The target is a bacterial nucleotidyltransferase, and the sequence here may be only one domain of it. The binder is a 79-residue minibinder. Each substitution round is compared with the current lead, the best design up to that point. The structures are computer models, and every change in binding is a forecast, not a laboratory result.

Target sequence: MIPDAEKFLTILNREDVEYVVIGGVAMVAHGSARATFDLDVCYNRSKQNIERLCRALRPLHPRLRGAPKNLPFRFDARTVAAGLNFTLATDWGDFNLLGEVAGLGFYDAVYKSSALQRVAKISCRVLSLDGLYRAKTAAGRDKDLEALKEINGLKDLKERLGEE

Starting binder sequence: MEYENENAYVAIWRLDDDKSGIPAKFEAVIYRKDEDSEPPFAVLQAKSLSSIKRKVAKVLKSDFDVDFSDLELIDDELQ

The starting design is modelled with strands and loops against the target. On strand 2, Y9, A11 and W13 rest on a greasy patch made by target residues L64, A67, P68 and L71, and W13's side chain also hydrogen-bonds to the backbone of target R65. The loop from D18 to P23 reaches a more polar region: the backbones of D18, S20, G21 and I22 hydrogen-bond to target D40, R141 and K143, while I22's side chain lies against target T87, N96 and L98. At another edge, E38 pairs with target R74 and P39 touches target R78. On strand 4, V43 meets target L64 and F86.

## Design 1: A42K + V43I

Carrying A42K + V43I, the binder is predicted to attach to the target more firmly, and it becomes the current lead. Both residues are on strand 4. Position 42 only grazes target A82 before and after. At 43, valine touches L64 and F86; isoleucine touches A82 and F86 and keeps the backbone pairing with A82. The larger aliphatic side chain probably suits this greasy spot, though the two substitutions are not separated.

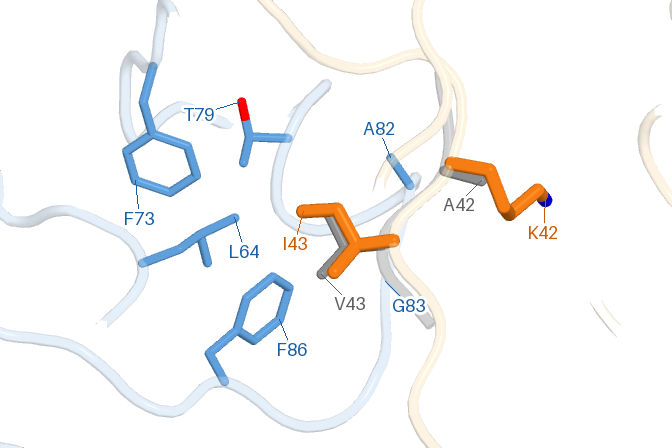
Close-up of V43I and A42K, with the old side chains gray, the new ones orange and target residues, including A82 and F86, blue. These views use one predicted model apiece and draw its polar contacts as dashes; the text follows the consensus of the predictions, so the two can differ.

## Design 2: K19N + Y31F + I43V

For the binder in complex with the target, K19N + Y31F + I43V is predicted to be a strongly affinity-reducing change, so the lead stays. N19, in the loop, still touches target F37. On strand 3, Y31 lies on target L71 and P72 and hydrogen-bonds to P72's backbone; phenylalanine keeps the packing but, lacking the hydroxyl, loses that bond. V43 returns to L64 and F86 without the backbone pairing to A82. Any of the three could contribute to the loss.

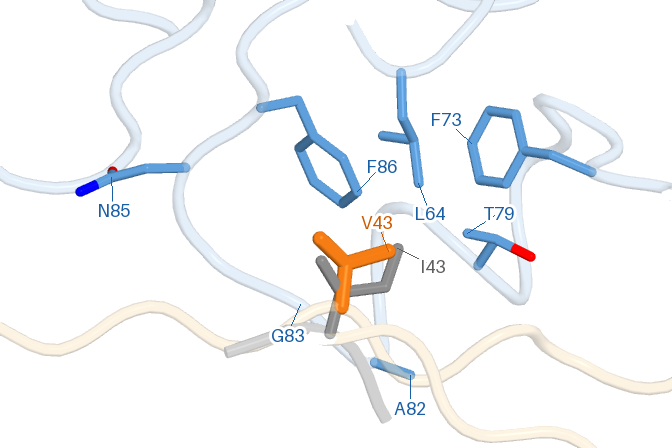
Close-up of I43V, with target residues including L64, A82 and F86.

## Design 3: E38W + P39H + K42L

The E38W + P39H + K42L variant is predicted to show essentially unchanged binding, and the lead is kept. In the loop before strand 4, W38 spreads over target P72, F73 and R74, where glutamate made only light contact. H39 still touches R78 and adds a hydrogen bond to D76. L42 grazes A82, as lysine did. Elsewhere, S20 loses its hydrogen bond to target N96, which may offset the new contacts.

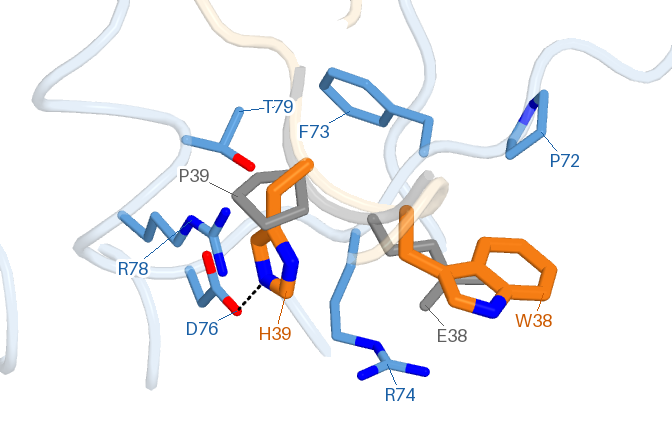
Close-up of E38W and P39H, with target residues including P72, R74, D76 and R78.

## Design 4: D18W + S20K + P23R

The D18W + S20K + P23R variant of this binder is predicted to bind the target far less tightly than the current lead, which therefore stands. All three residues are in the loop facing target R141 and K143. Before, the backbones of D18 and S20 hydrogen-bond there, and P23 touches A139 and R141. Afterwards, none of the three positions holds a lasting contact, and G21 loses its bond to D40. Adding two positive charges near R141 and K143 probably causes repulsion, but the bulky tryptophan arrives with them.

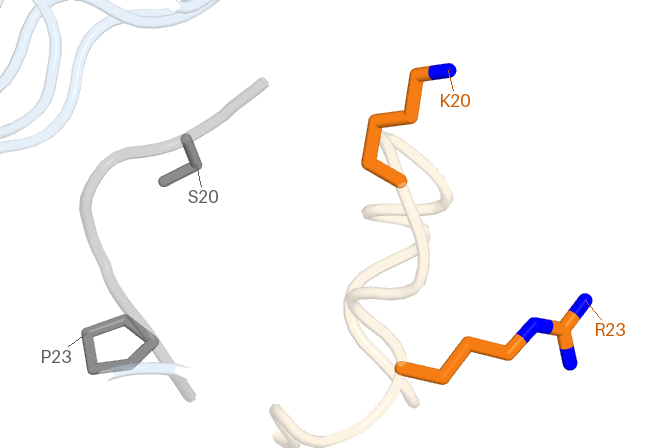
Close-up of S20K and P23R, with the old binder laid onto the new pose and no target residue close enough to be drawn.

## Design 5: D16E + D17T + P39L

Carrying D16E + D17T + P39L, the binder is expected to attach to the target more firmly, and it takes over as the current lead. E16, like D16, makes no lasting contact. T17 keeps the backbone hydrogen bonds to target R141 and K143. L39 touches both R74 and R78, where proline touched only R78. Nearby, the binder's D36 forms a salt bridge with R74. Leucine's extra greasy surface may help, but the contacts alone cannot assign credit among the three.

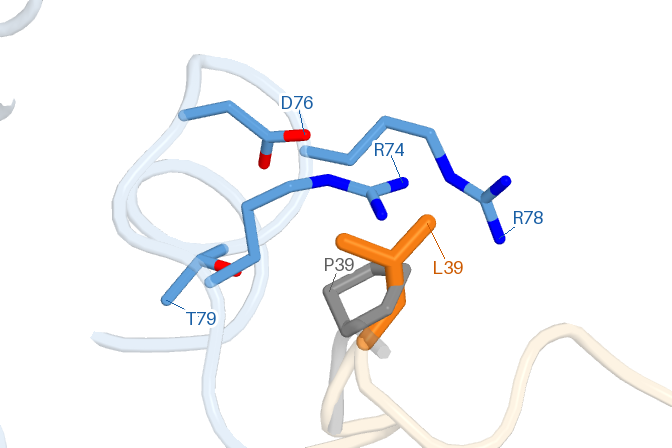
Close-up of P39L, with target residues R74, D76, R78 and T79.

## Design 6: I22Y + V29M

For the binder in complex with the target, I22Y + V29M is predicted to be a strongly affinity-reducing change, and the lead does not move. In the loop, I22 lies against target T87, N96 and L98, with a backbone hydrogen bond to R141. Y22 keeps T87 and L98 but loses N96 and that bond. On strand 3, M29 reaches L64 and F73 as well as L71. Tyrosine's size may be awkward at position 22, though V29M could share the blame.

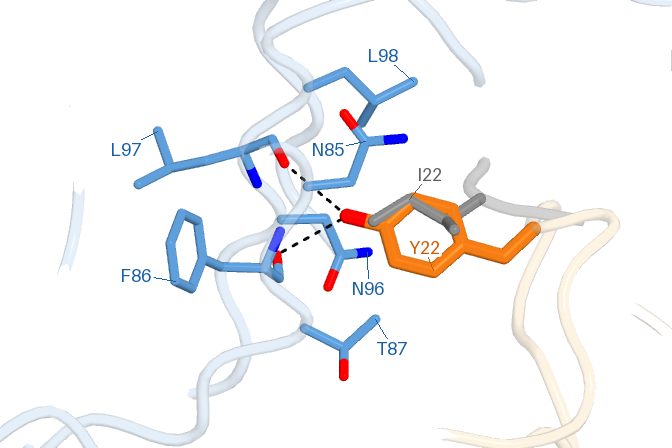
Close-up of I22Y, with target residues including T87, N96 and L98.

## Design 7: S20D

The S20D variant is predicted to show poorer binding, so the lead is retained. This loop serine hydrogen-bonds to target N96 through its side chain, and to R141 and K143 through its backbone. Aspartate gives these up for a salt bridge with target K136 and contact with G23. Neighbouring T17, D18 and K19 also lose backbone bonds. One new charge pair apparently does not repay a whole set of lost hydrogen bonds.

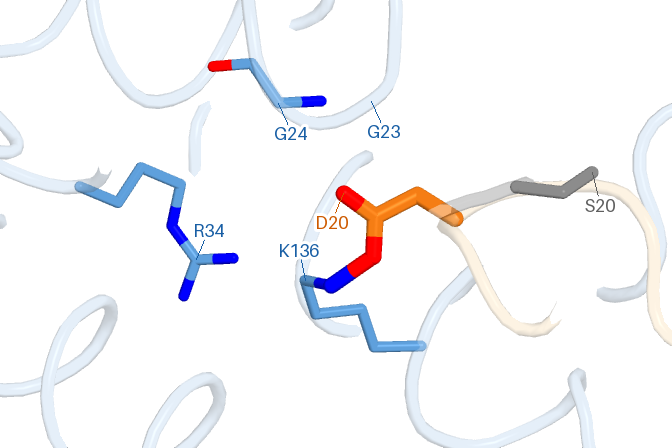
Close-up of S20D, with the old binder laid onto the new pose and target residues G23, G24, R34 and K136.

## Design 8: G21L

The G21L variant of this binder is predicted to bind the target more tightly than the current lead, and it replaces it. Glycine 21, in the loop, offers only a backbone hydrogen bond to target D40. Leucine keeps that bond and adds a side chain that touches target I22, G23, A135 and K136. This is a single substitution, so the gain belongs to it. The likely reason is the added greasy surface, even though the binder's E27 loses a hydrogen bond to target T87.

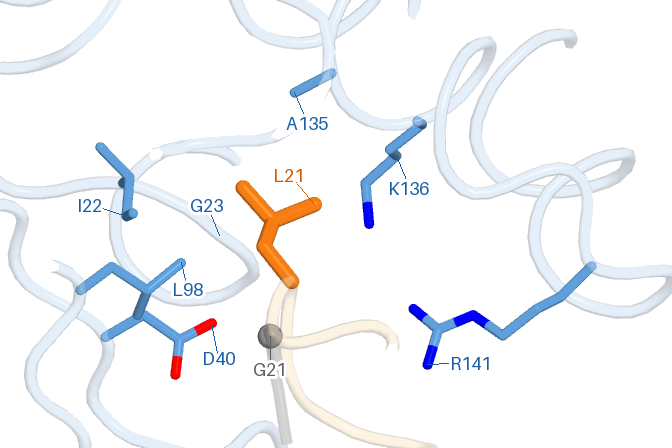
Close-up of G21L, with target residues including I22, G23, A135 and K136.

## Design 9: I43Y

Carrying I43Y, the binder is predicted to attach to the target far less firmly, leaving the lead in place. Back on strand 4, Y43 keeps the backbone pairing with A82 and contact with F86, then adds L64, G83 and hydrogen bonds to T87. By contacts alone it looks richer. Yet K19, in the loop, loses F37 and its backbone pairing with D38. Tyrosine may simply be too large here; the contacts do not settle it.

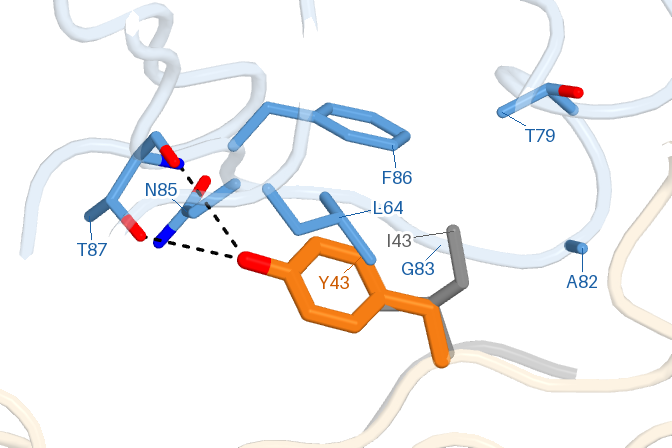
Close-up of I43Y, with target residues including L64, A82, F86 and T87.

## Design 10: L39N + K42Y

For the binder in complex with the target, L39N + K42Y is predicted to be a roughly affinity-neutral change, and the lead remains. N39 swaps leucine's contact with R74 for hydrogen bonds to target D76 and T79, while still touching R78. Y42 merely grazes A82, like the lysine before it. At position 39, polar bonding may roughly make up for the lost greasy contact.

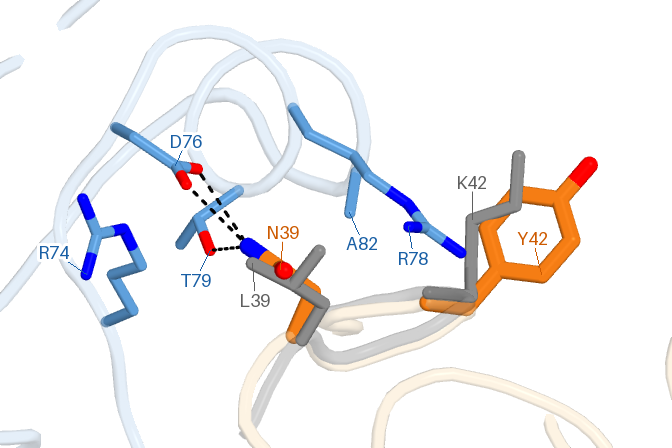
Close-up of L39N and K42Y, with target residues R74, D76, R78, T79 and A82.

## Design 11: L21M

The L21M variant is predicted to show about the same binding, and the lead is unchanged. Methionine keeps the backbone hydrogen bond to target D40 and the contacts with target I22 and G23, but not those with A135 and K136. It is similar to leucine in size and is also greasy, which probably explains why the swap costs so little.

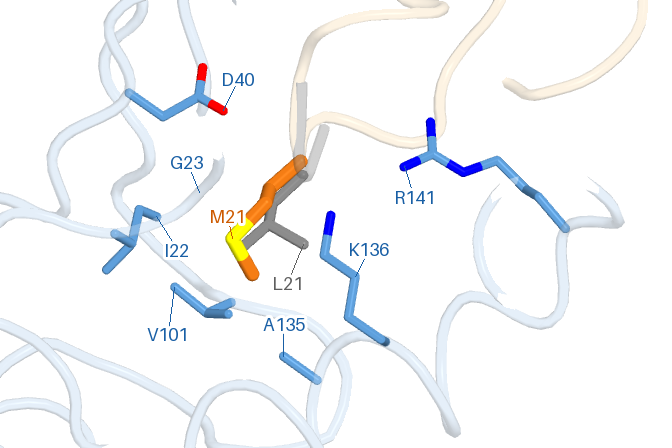
Close-up of L21M, with target residues including I22, G23, D40, A135 and K136.

## Design 12: S20D

The S20D variant, now tested with L21 beside it, is predicted to bind the target far less tightly than the current lead, which holds. In this lead, S20 hydrogen-bonds to target D40 and N96 through its side chain and to R141 through its backbone. Aspartate loses all three and sits close to D40, another acid. Repulsion between like charges is a plausible cause. L21 also loses its backbone bond to D40.

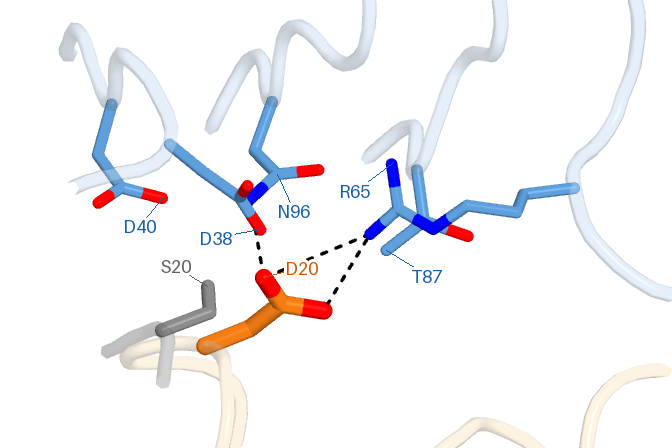
Close-up of S20D, with target residues including D38, D40 and N96.

## Design 13: L21R + I22A

Carrying L21R + I22A, the binder is predicted to attach to the target far less firmly, and the lead is kept. R21 abandons target I22, G23, A135 and K136 for L98, and loses the backbone bond to D40. A22 drops isoleucine's contacts with N85, N96 and L98, and only grazes R141. Alanine is probably too small to fill this site, while arginine brings positive charge to a region that already holds K136 and R141. The two effects are not separated.

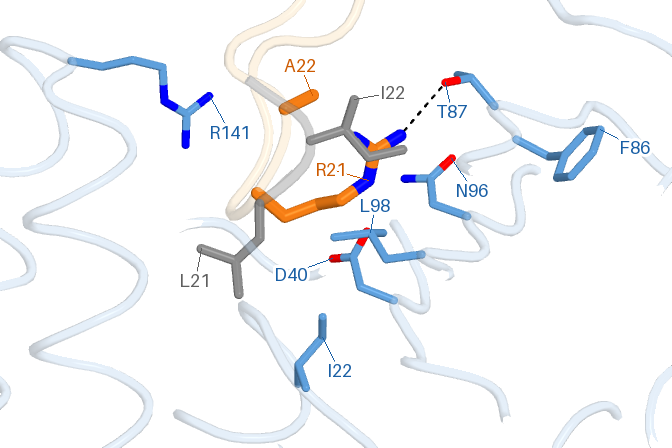
Close-up of L21R and I22A, with target residues including D40, N96, L98 and R141.

## Design 14: W13F + L15I + S20D

For the binder in complex with the target, W13F + L15I + S20D is predicted to be a strongly affinity-reducing change, so the lead stays. F13 still covers L64, G66, A67 and P68, and adds L71, but cannot make tryptophan's hydrogen bond to R65's backbone. I15 touches T87, as leucine did. D20 pairs with K136 but lies near the acidic D144. Since S20D alone is already predicted to be very costly, this design says little about the other two.

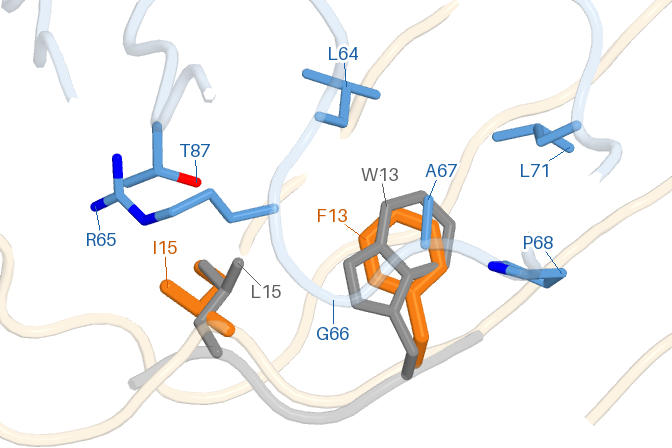
Close-up of W13F and L15I, with target residues including L64, R65, P68 and T87.

## Design 15: E2R + L21Q + I22Y

The E2R + L21Q + I22Y variant is predicted to show far poorer binding, and the lead survives. On strand 1, R2 loses E2's contact with target P68. Q21 gains hydrogen bonds to K136 and to A135's backbone, and Y22 gains one to N85 while losing N96. Y9 and A11 lose their contacts with L71 and P68. The new bonds do not explain the large drop, and the three substitutions cannot be told apart.

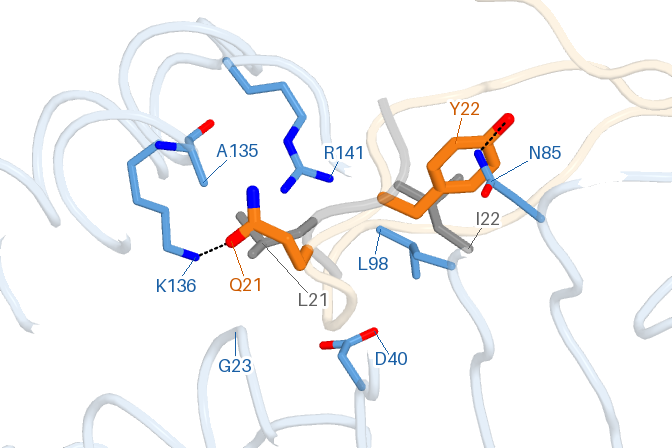
Close-up of L21Q and I22Y, with target residues including N85, L98, A135 and K136.

## Design 16: Y9W + K42A

The Y9W + K42A variant of this binder is predicted to bind the target about as tightly as the current lead, which is not replaced. On strand 2, W9 rests on target L71, just as tyrosine did. A42 grazes A82, as every residue tried there does. E2 loses P68, with no visible penalty overall. One large aromatic side chain standing in for another is a mild change.

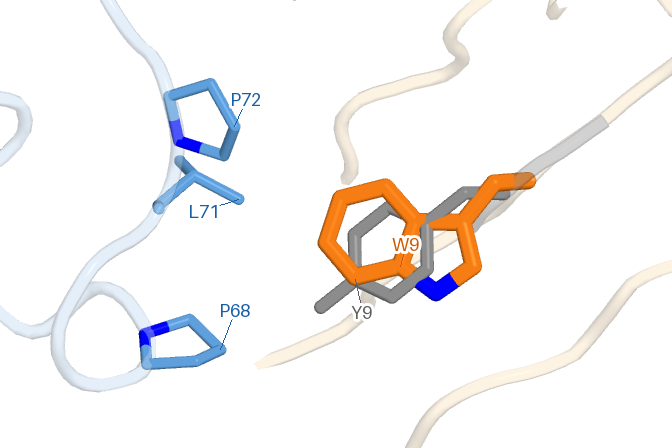
Close-up of Y9W, with target residues P68, L71 and P72.

## The final design and its lessons

The best design is the one that G21L produced. It carries D16E, D17T, G21L, P39L, A42K and V43I, and is predicted to bind far better than the start.

Final binder sequence: MEYENENAYVAIWRLETDKSLIPAKFEAVIYRKDEDSELPFKILQAKSLSSIKRKVAKVLKSDFDVDFSDLELIDDELQ

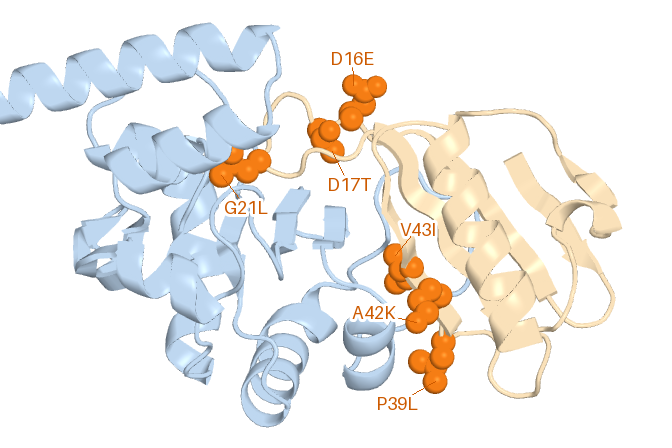
The whole final complex, with the target pale blue, the binder pale orange and the side chains that differ from the start shown as orange spheres.

What does this target want from a binder? The predictions favor a close-fitting loop at positions 20 to 22. Position 20 wants a small, neutral, polar serine, which can bond to target D40 and N96. Aspartate there is predicted to hurt in both single tests, even when it finds K136; lysine also fails, but only in company. Position 21 favors a greasy, flexible side chain: leucine beats glycine, and methionine matches leucine. Arginine and glutamine appear only in losing combinations, so caution about them is reasonable but not proven. Position 22 seems to want isoleucine, with alanine perhaps too small and tyrosine perhaps too large, though neither is tested alone.

On strand 4, position 43 favors isoleucine against target A82 and F86. Tyrosine is predicted to be far worse by itself, while the evidence against valine comes from mixed designs. On the neighbouring strands, the models place an aromatic residue at 9 over L71, tryptophan at 13 over the L64 to P68 patch, and tyrosine at 31 beside P72. Tyrosine and tryptophan look interchangeable at 9, but the value of the side-chain hydrogen bonds at 13 and 31 is not isolated.

Positions 39 and 42 look forgiving. Leucine, histidine and asparagine all appear at 39 in designs that hold or improve, and 42 hardly meets the target whatever it carries. Above all, the predictions favor keeping acid away from D38 and D40, and not trading a well-seated loop for a single new bond. More contacts do not guarantee a better prediction, as I43Y shows.